User: The target is a bacterial YdhG-like domain-containing protein. The site consists mostly of strands and loops, and the binder is a helical minibinder of 94 residues.

Target: MATAKKAPVTSPTGASVEDFLAAVPDARRQADARTLCALMTEVTGEQPVMWGPSIVGFGSYHYRYASGHEGDAPRAAFSPRKPHLVVYLVGDFETRHATAVAKLGPHTAGKGCLYLKRLDGIDIGVLRELIERTYRVAKGIDKANSD

Starting binder: SAILAQFTDPEDRRLIRLFMALVDALVGEDPEGFEALARQLAQALQDPANRAVLREYFRRWPDEEMYPVILWFFNMATNPESERLYNRFIEINQ

Predicted starting complex, target first:
Amino acid sequence: MATAKKAPVTSPTGASVEDFLAAVPDARRQADARTLCALMTEVTGEQPVMWGPSIVGFGSYHYRYASGHEGDAPRAAFSPRKPHLVVYLVGDFETRHATAVAKLGPHTAGKGCLYLKRLDGIDIGVLRELIERTYRVAKGIDKANSD
Amino acid sequence: SAILAQFTDPEDRRLIRLFMALVDALVGEDPEGFEALARQLAQALQDPANRAVLREYFRRWPDEEMYPVILWFFNMATNPESERLYNRFIEINQ
């Protein structure tokens, strides 16, 4: 048995999204993750894909840092990590979408991350809007960096 | 980096360079290098002064460049040492 190379952490893996979701041990978090997965599928028109071992991503865009680092990332993504569902949002969404974020419901946030304990109490229409906007931002970044 | 140039204290600059090396290992998919650097950075971040330096660096880092790093760091943090570092980054990023 040769040493197996670790699965990539920065690219699609081909792993089953259903197997990943089914392995979420807390039933309420699993149900919320499935709801979020369905929402993102609908909003983006993309099928969910595993990006590394723990990120469910939708679509892709090419990024290029001023430092010279470049690669691909999902245009929209989430991960059902304890203690929060993490929704990954490109751009400065707290500034760009401040009115929407104010109406979202219980959350915390950091750069690139929206943290939701549960979907209960979240305005799904507002969450849909935030996902749509980050998808468009990522599409714009991809277009600017292609070619 | 233009952001690194904004920090003048040599110890602060060393901390930021350590973080930049961690990002390089992460993006380059070098798990052994990542784990070694993660241990060093986790130890350095036990000091609140160093946490404050990294918080200020994160504040200045463009969101679109930080986004893929956040995703990949979350994926990489699968053992106790890297999980502690990830949790520290969550605190710093908030």

How should I read the comparisons?

Reply: All structures and binding outcomes here come from computation, not from measurement. Each mutant is compared with the reference, the best design so far, which is initially the starting binder.

User: What does Y67S do in the binder's fifth helix?

Reply: Y67S is predicted to bind far worse. The tyrosine nestles among target Y61, Y88, L89 and V90 and hydrogen-bonds to the backbone of target P74. The mutant has no reliable bound structure, probably because serine is too short to fill that space or reach that backbone.

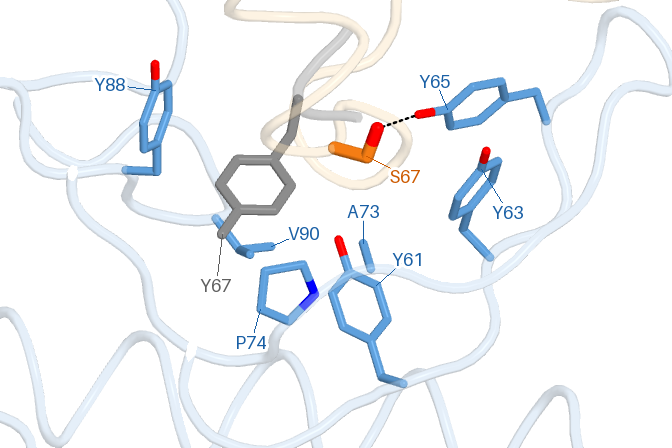
Y67S near target Y61, P74, Y88 and V90, with the old side chain gray, the new one orange and target residues blue. These views use one predicted model apiece and draw its polar contacts as dashes; the text counts only contacts that most of the models share.

User: And N93P, near the binder's end?

Reply: Predicted binding is reduced. Binder N93 rests against target G110 and K111 and hydrogen-bonds to the latter's backbone. Proline, lacking a side-chain amide, keeps no stable contact, and binder P68 and N75 also lose some packing.

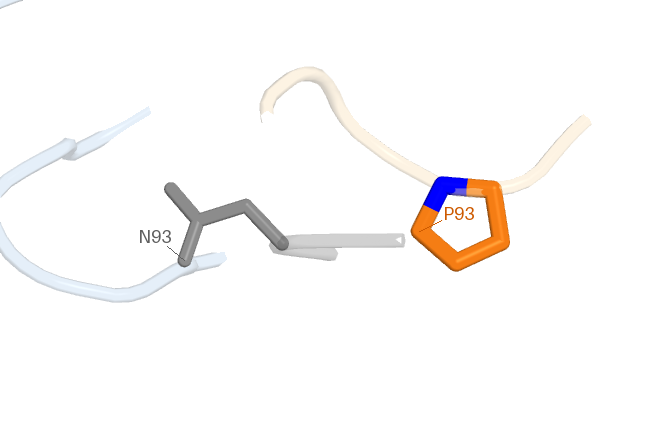
N93P, with the old binder laid onto the new pose.

User: What about P31V+E65K+F74I?

Reply: Computed binding drops sharply, and the binder's placement becomes uncertain. In the reference, E65 contacts target Y65, F74 lies against target R81, and P31 has no steady partner. Reversing a charge or removing the ring could hurt, but the effects cannot be separated.

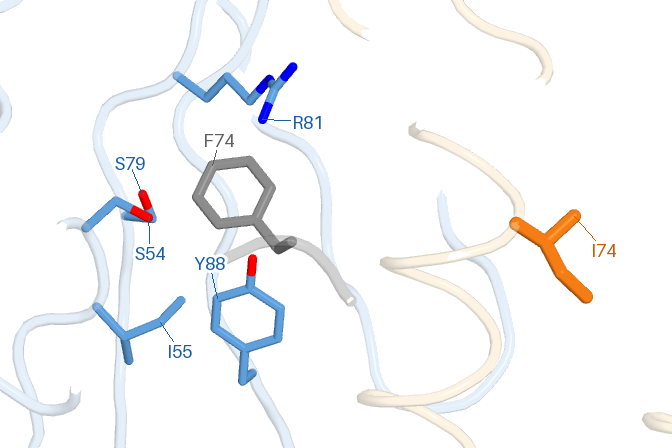
F74I laid onto the earlier pose, near target I55, R81 and Y88.

User: How does V69L+A77S+Q94Y fare?

Reply: It is predicted to bind worse. Binder V69 and A77 only graze target Y65 and R81, respectively, while Q94 leans on target Y115. All three edits add bulk, but without a dependable pose, crowding is only a guess.

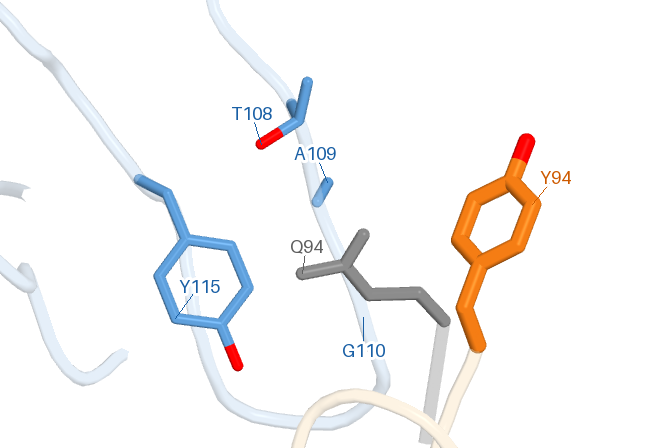
Q94Y near target T108, A109, G110 and Y115.

User: What happens with G28D+F74E?

Reply: Predicted affinity rises greatly, and this mutant becomes the reference. Binder position 28 has no stable target contact before or after. Binder E74 keeps the packing that phenylalanine has with target R81, adding a salt bridge to it and a hydrogen bond to target Y88. A carboxylate suits that positive charge and hydroxyl, so it may explain the gain, though the edits come together.

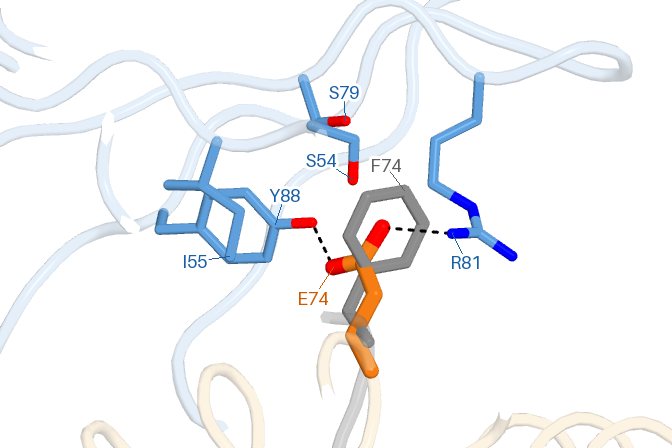
F74E near target S79, R81 and Y88.

User: What does E65F do on that background?

Reply: It is predicted to be strongly deleterious. Both glutamate and phenylalanine sit against target Y65, so the contacts do not explain the loss.

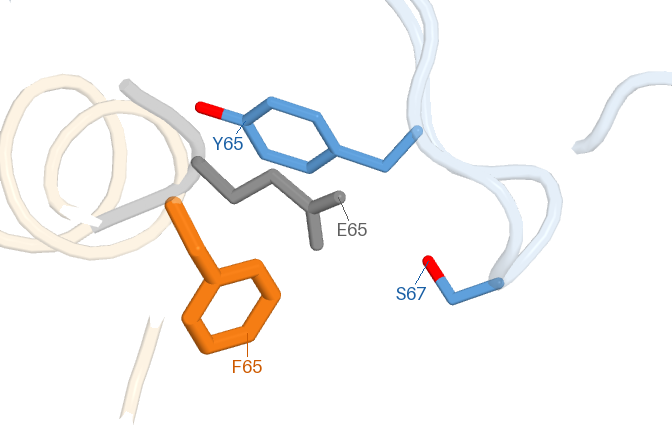
E65F beside target Y65 and S67.

User: And E74T?

Reply: Computed binding goes down steeply. The salt bridge to target R81 and hydrogen bond to target Y88 disappear. The binder shifts, bringing threonine against target I141 and breaking contacts with target K111. This suggests that glutamate's charge and reach help hold the binder in place.

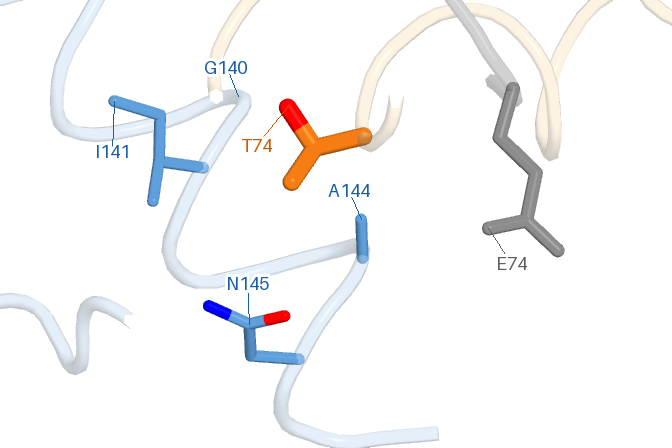
E74T near target I141 and A144, with the old binder laid onto the new pose.

User: What is the effect of D63E?

Reply: The mutant is predicted to bind much worse. Binder D63 forms a salt bridge with target K111, despite lying near the negative target D92. Glutamate keeps the packing and hydrogen-bonds to the backbones of target D92 and G112, but loses the bridge. Its extra carbon probably misplaces the charge.

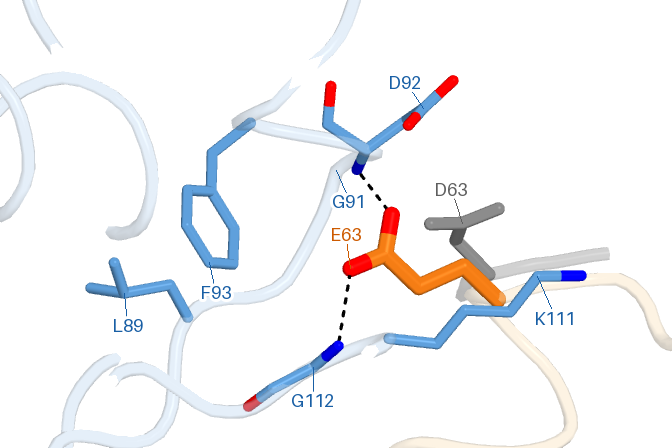
D63E among target G91, D92, K111 and G112.

User: How about W72H+I90V?

Reply: Predicted binding is essentially unchanged, so the reference stays. Binder W72 covers target V9, T10, W51 and A73 and hydrogen-bonds to target Y63. Histidine touches only target T10, but gains a hydrogen bond there, which may offset its smaller surface. Valine preserves isoleucine's contact with target Y115.

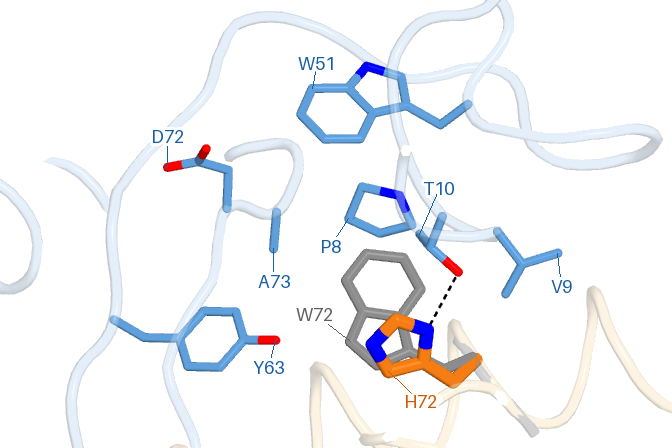
W72H near target V9, T10, W51 and Y63.

User: What comes of R59E+M66E+N75V?

Reply: Predicted affinity falls sharply, and no trustworthy pose emerges. In the reference, the R59 backbone and M66 engage target K111, while N75 meets target P53. New acids close to target D92, or loss of the asparagine's amide, might contribute, but no single edit can be blamed.

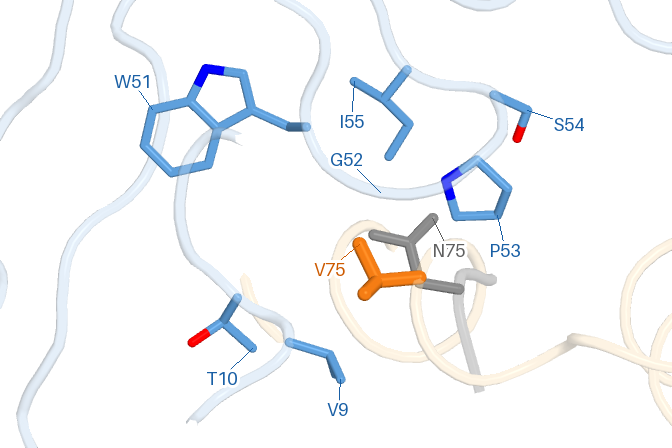
N75V near target W51, G52, P53 and S54.

User: And E64F+I70H+N75G?

Reply: This combination is predicted to be highly deleterious. Binder position 64 loses its packing and backbone hydrogen bond with target Y65. Histidine replaces isoleucine against target Y88 with a more polar ring, and glycine scarcely reaches target P53, which asparagine contacts. Any of these could matter.

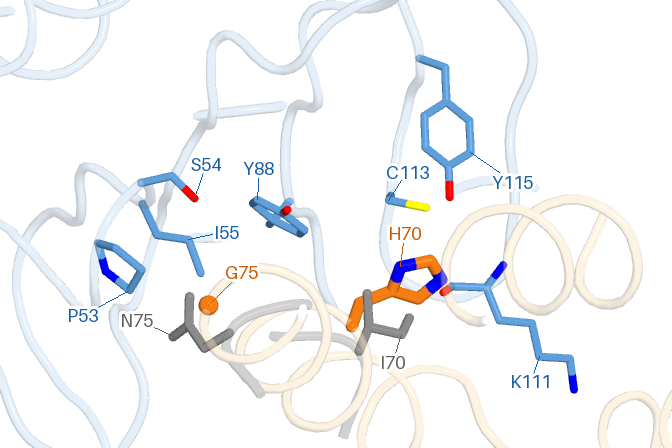
I70H+N75G near target P53, Y88 and C113.

User: What does E29G+I70A+W72H give?

Reply: It is predicted to bind better and becomes the reference. Glycine gives up glutamate's packing against target P8 and V9, alanine still reaches target Y88, and histidine hydrogen-bonds to both T10 and Y63 of the target. Smaller side chains may let the binder settle more comfortably, but the gain belongs to the set.

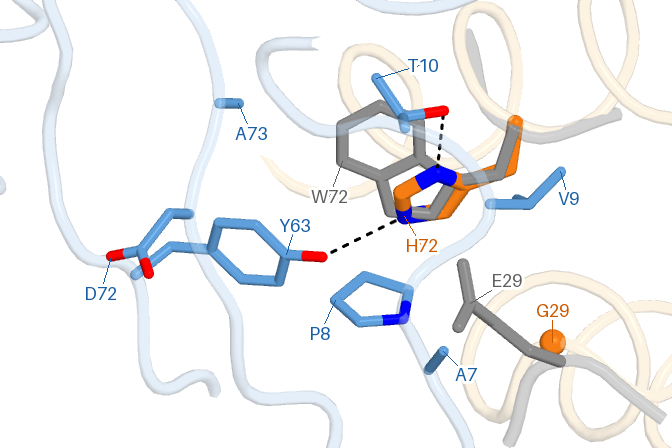
E29G+W72H near target P8, V9, T10 and Y63.

User: How does E64M+Q94H compare?

Reply: Predicted binding is greatly reduced. Methionine retains glutamate's contacts with target Y65 and adds target I141, while binder position 94 moves from target Y115 to T108 and A109. Losing the acid or the Y115 contact may be costly, but the cause is unclear.

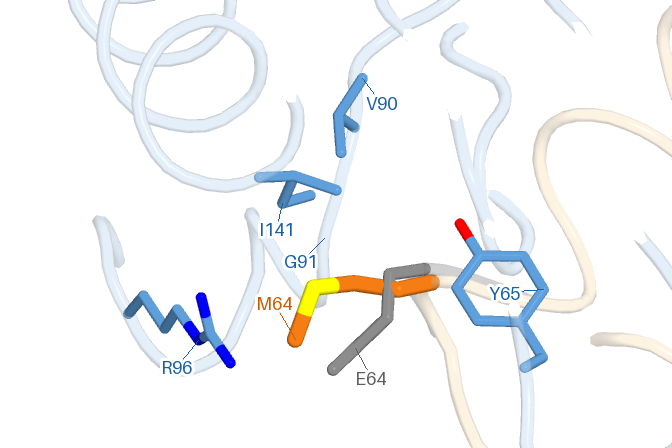
E64M near target Y65, R96 and I141.

User: What about F34I, in the third helix?

Reply: Computed binding goes up, and the edit joins the reference. Phenylalanine makes no lasting target contact, and isoleucine merely brushes target V9. That explains little, so the effect may come through the binder's own packing.

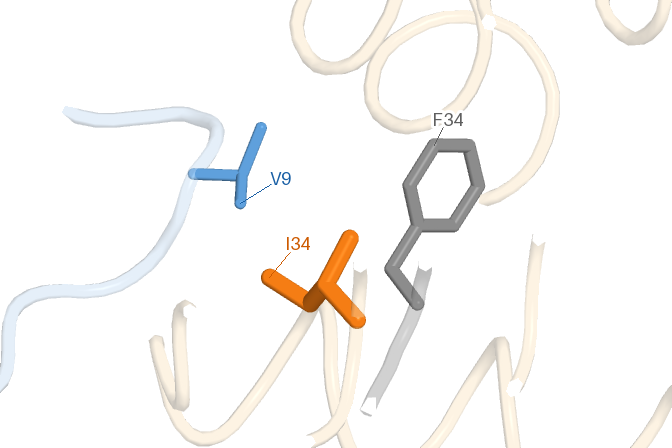
F34I near target V9.

User: And D24E+L26M, in the second helix?

Reply: The pair is predicted to be neutral and is not kept. Either acid at binder position 24 only skims target H69. Methionine, like leucine, lies against target V9 and shares a backbone-to-backbone hydrogen bond with it, a bond that needs no particular side chain.

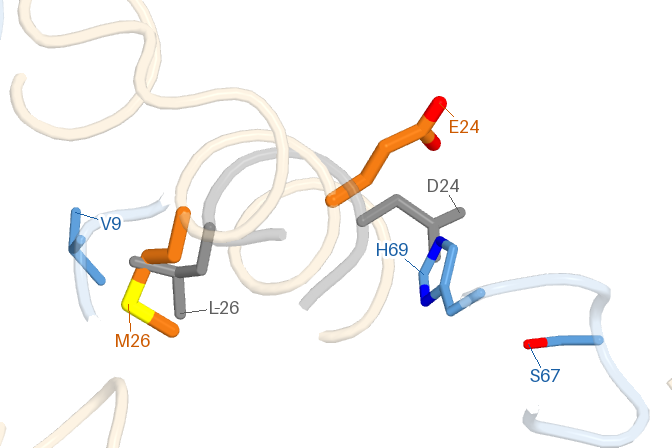
D24E+L26M near target V9, S67 and H69.

User: What does D30K+L71D do?

Reply: It is predicted to bind far worse, with no convincing bound arrangement. Binder D30 hardly meets target K6, whereas L71 fits among target T10, I55, P74 and Y88. A charge in that largely nonpolar patch is a plausible cause, although L71D is not seen alone.

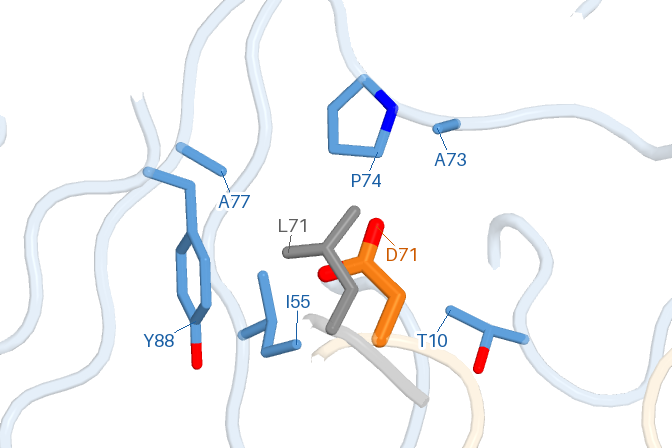
L71D near target T10, I55, P74 and Y88.

User: Which design is best overall?

Reply: The one carrying G28D+E29G+F34I+I70A+W72H+F74E. It is predicted to bind far better than the start, with a confidently modelled interface.

Final binder: SAILAQFTDPEDRRLIRLFMALVDALVDGDPEGIEALARQLAQALQDPANRAVLREYFRRWPDEEMYPVALHFENMATNPESERLYNRFIEINQ

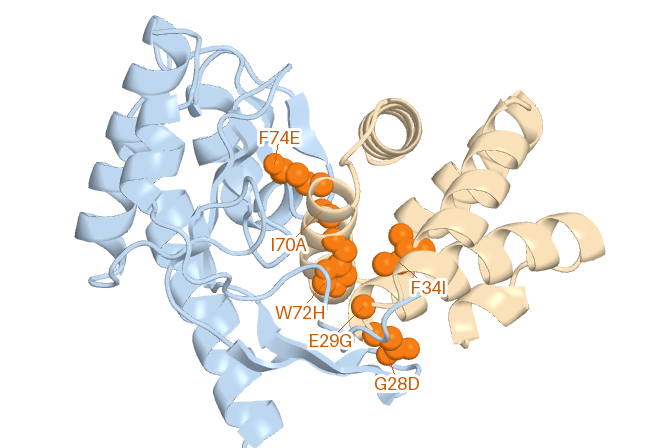
The final complex, with the target pale blue, the binder pale orange and side chains that differ from the start as orange spheres.

User: So what does this target want from a binder?

Reply: The predictions favor a fifth helix that combines nonpolar packing with well-placed polar groups. Binder position 67 suits a large aromatic against target Y61 and Y88, position 71 a hydrophobic side chain by target I55, and position 74 a glutamate reaching target S79, R81 and Y88. Binder D63 and N93 are best kept around target K111, as is E65 beside target Y65. Combined edits give weaker support for binder E64, A70, H72 and N75, while isoleucine is preferred to phenylalanine at peripheral position 34.

The predictions disfavor serine at binder position 67, threonine at 74, a longer acid at 63, phenylalanine at 65, proline at 93 and, less certainly, a charge at 71.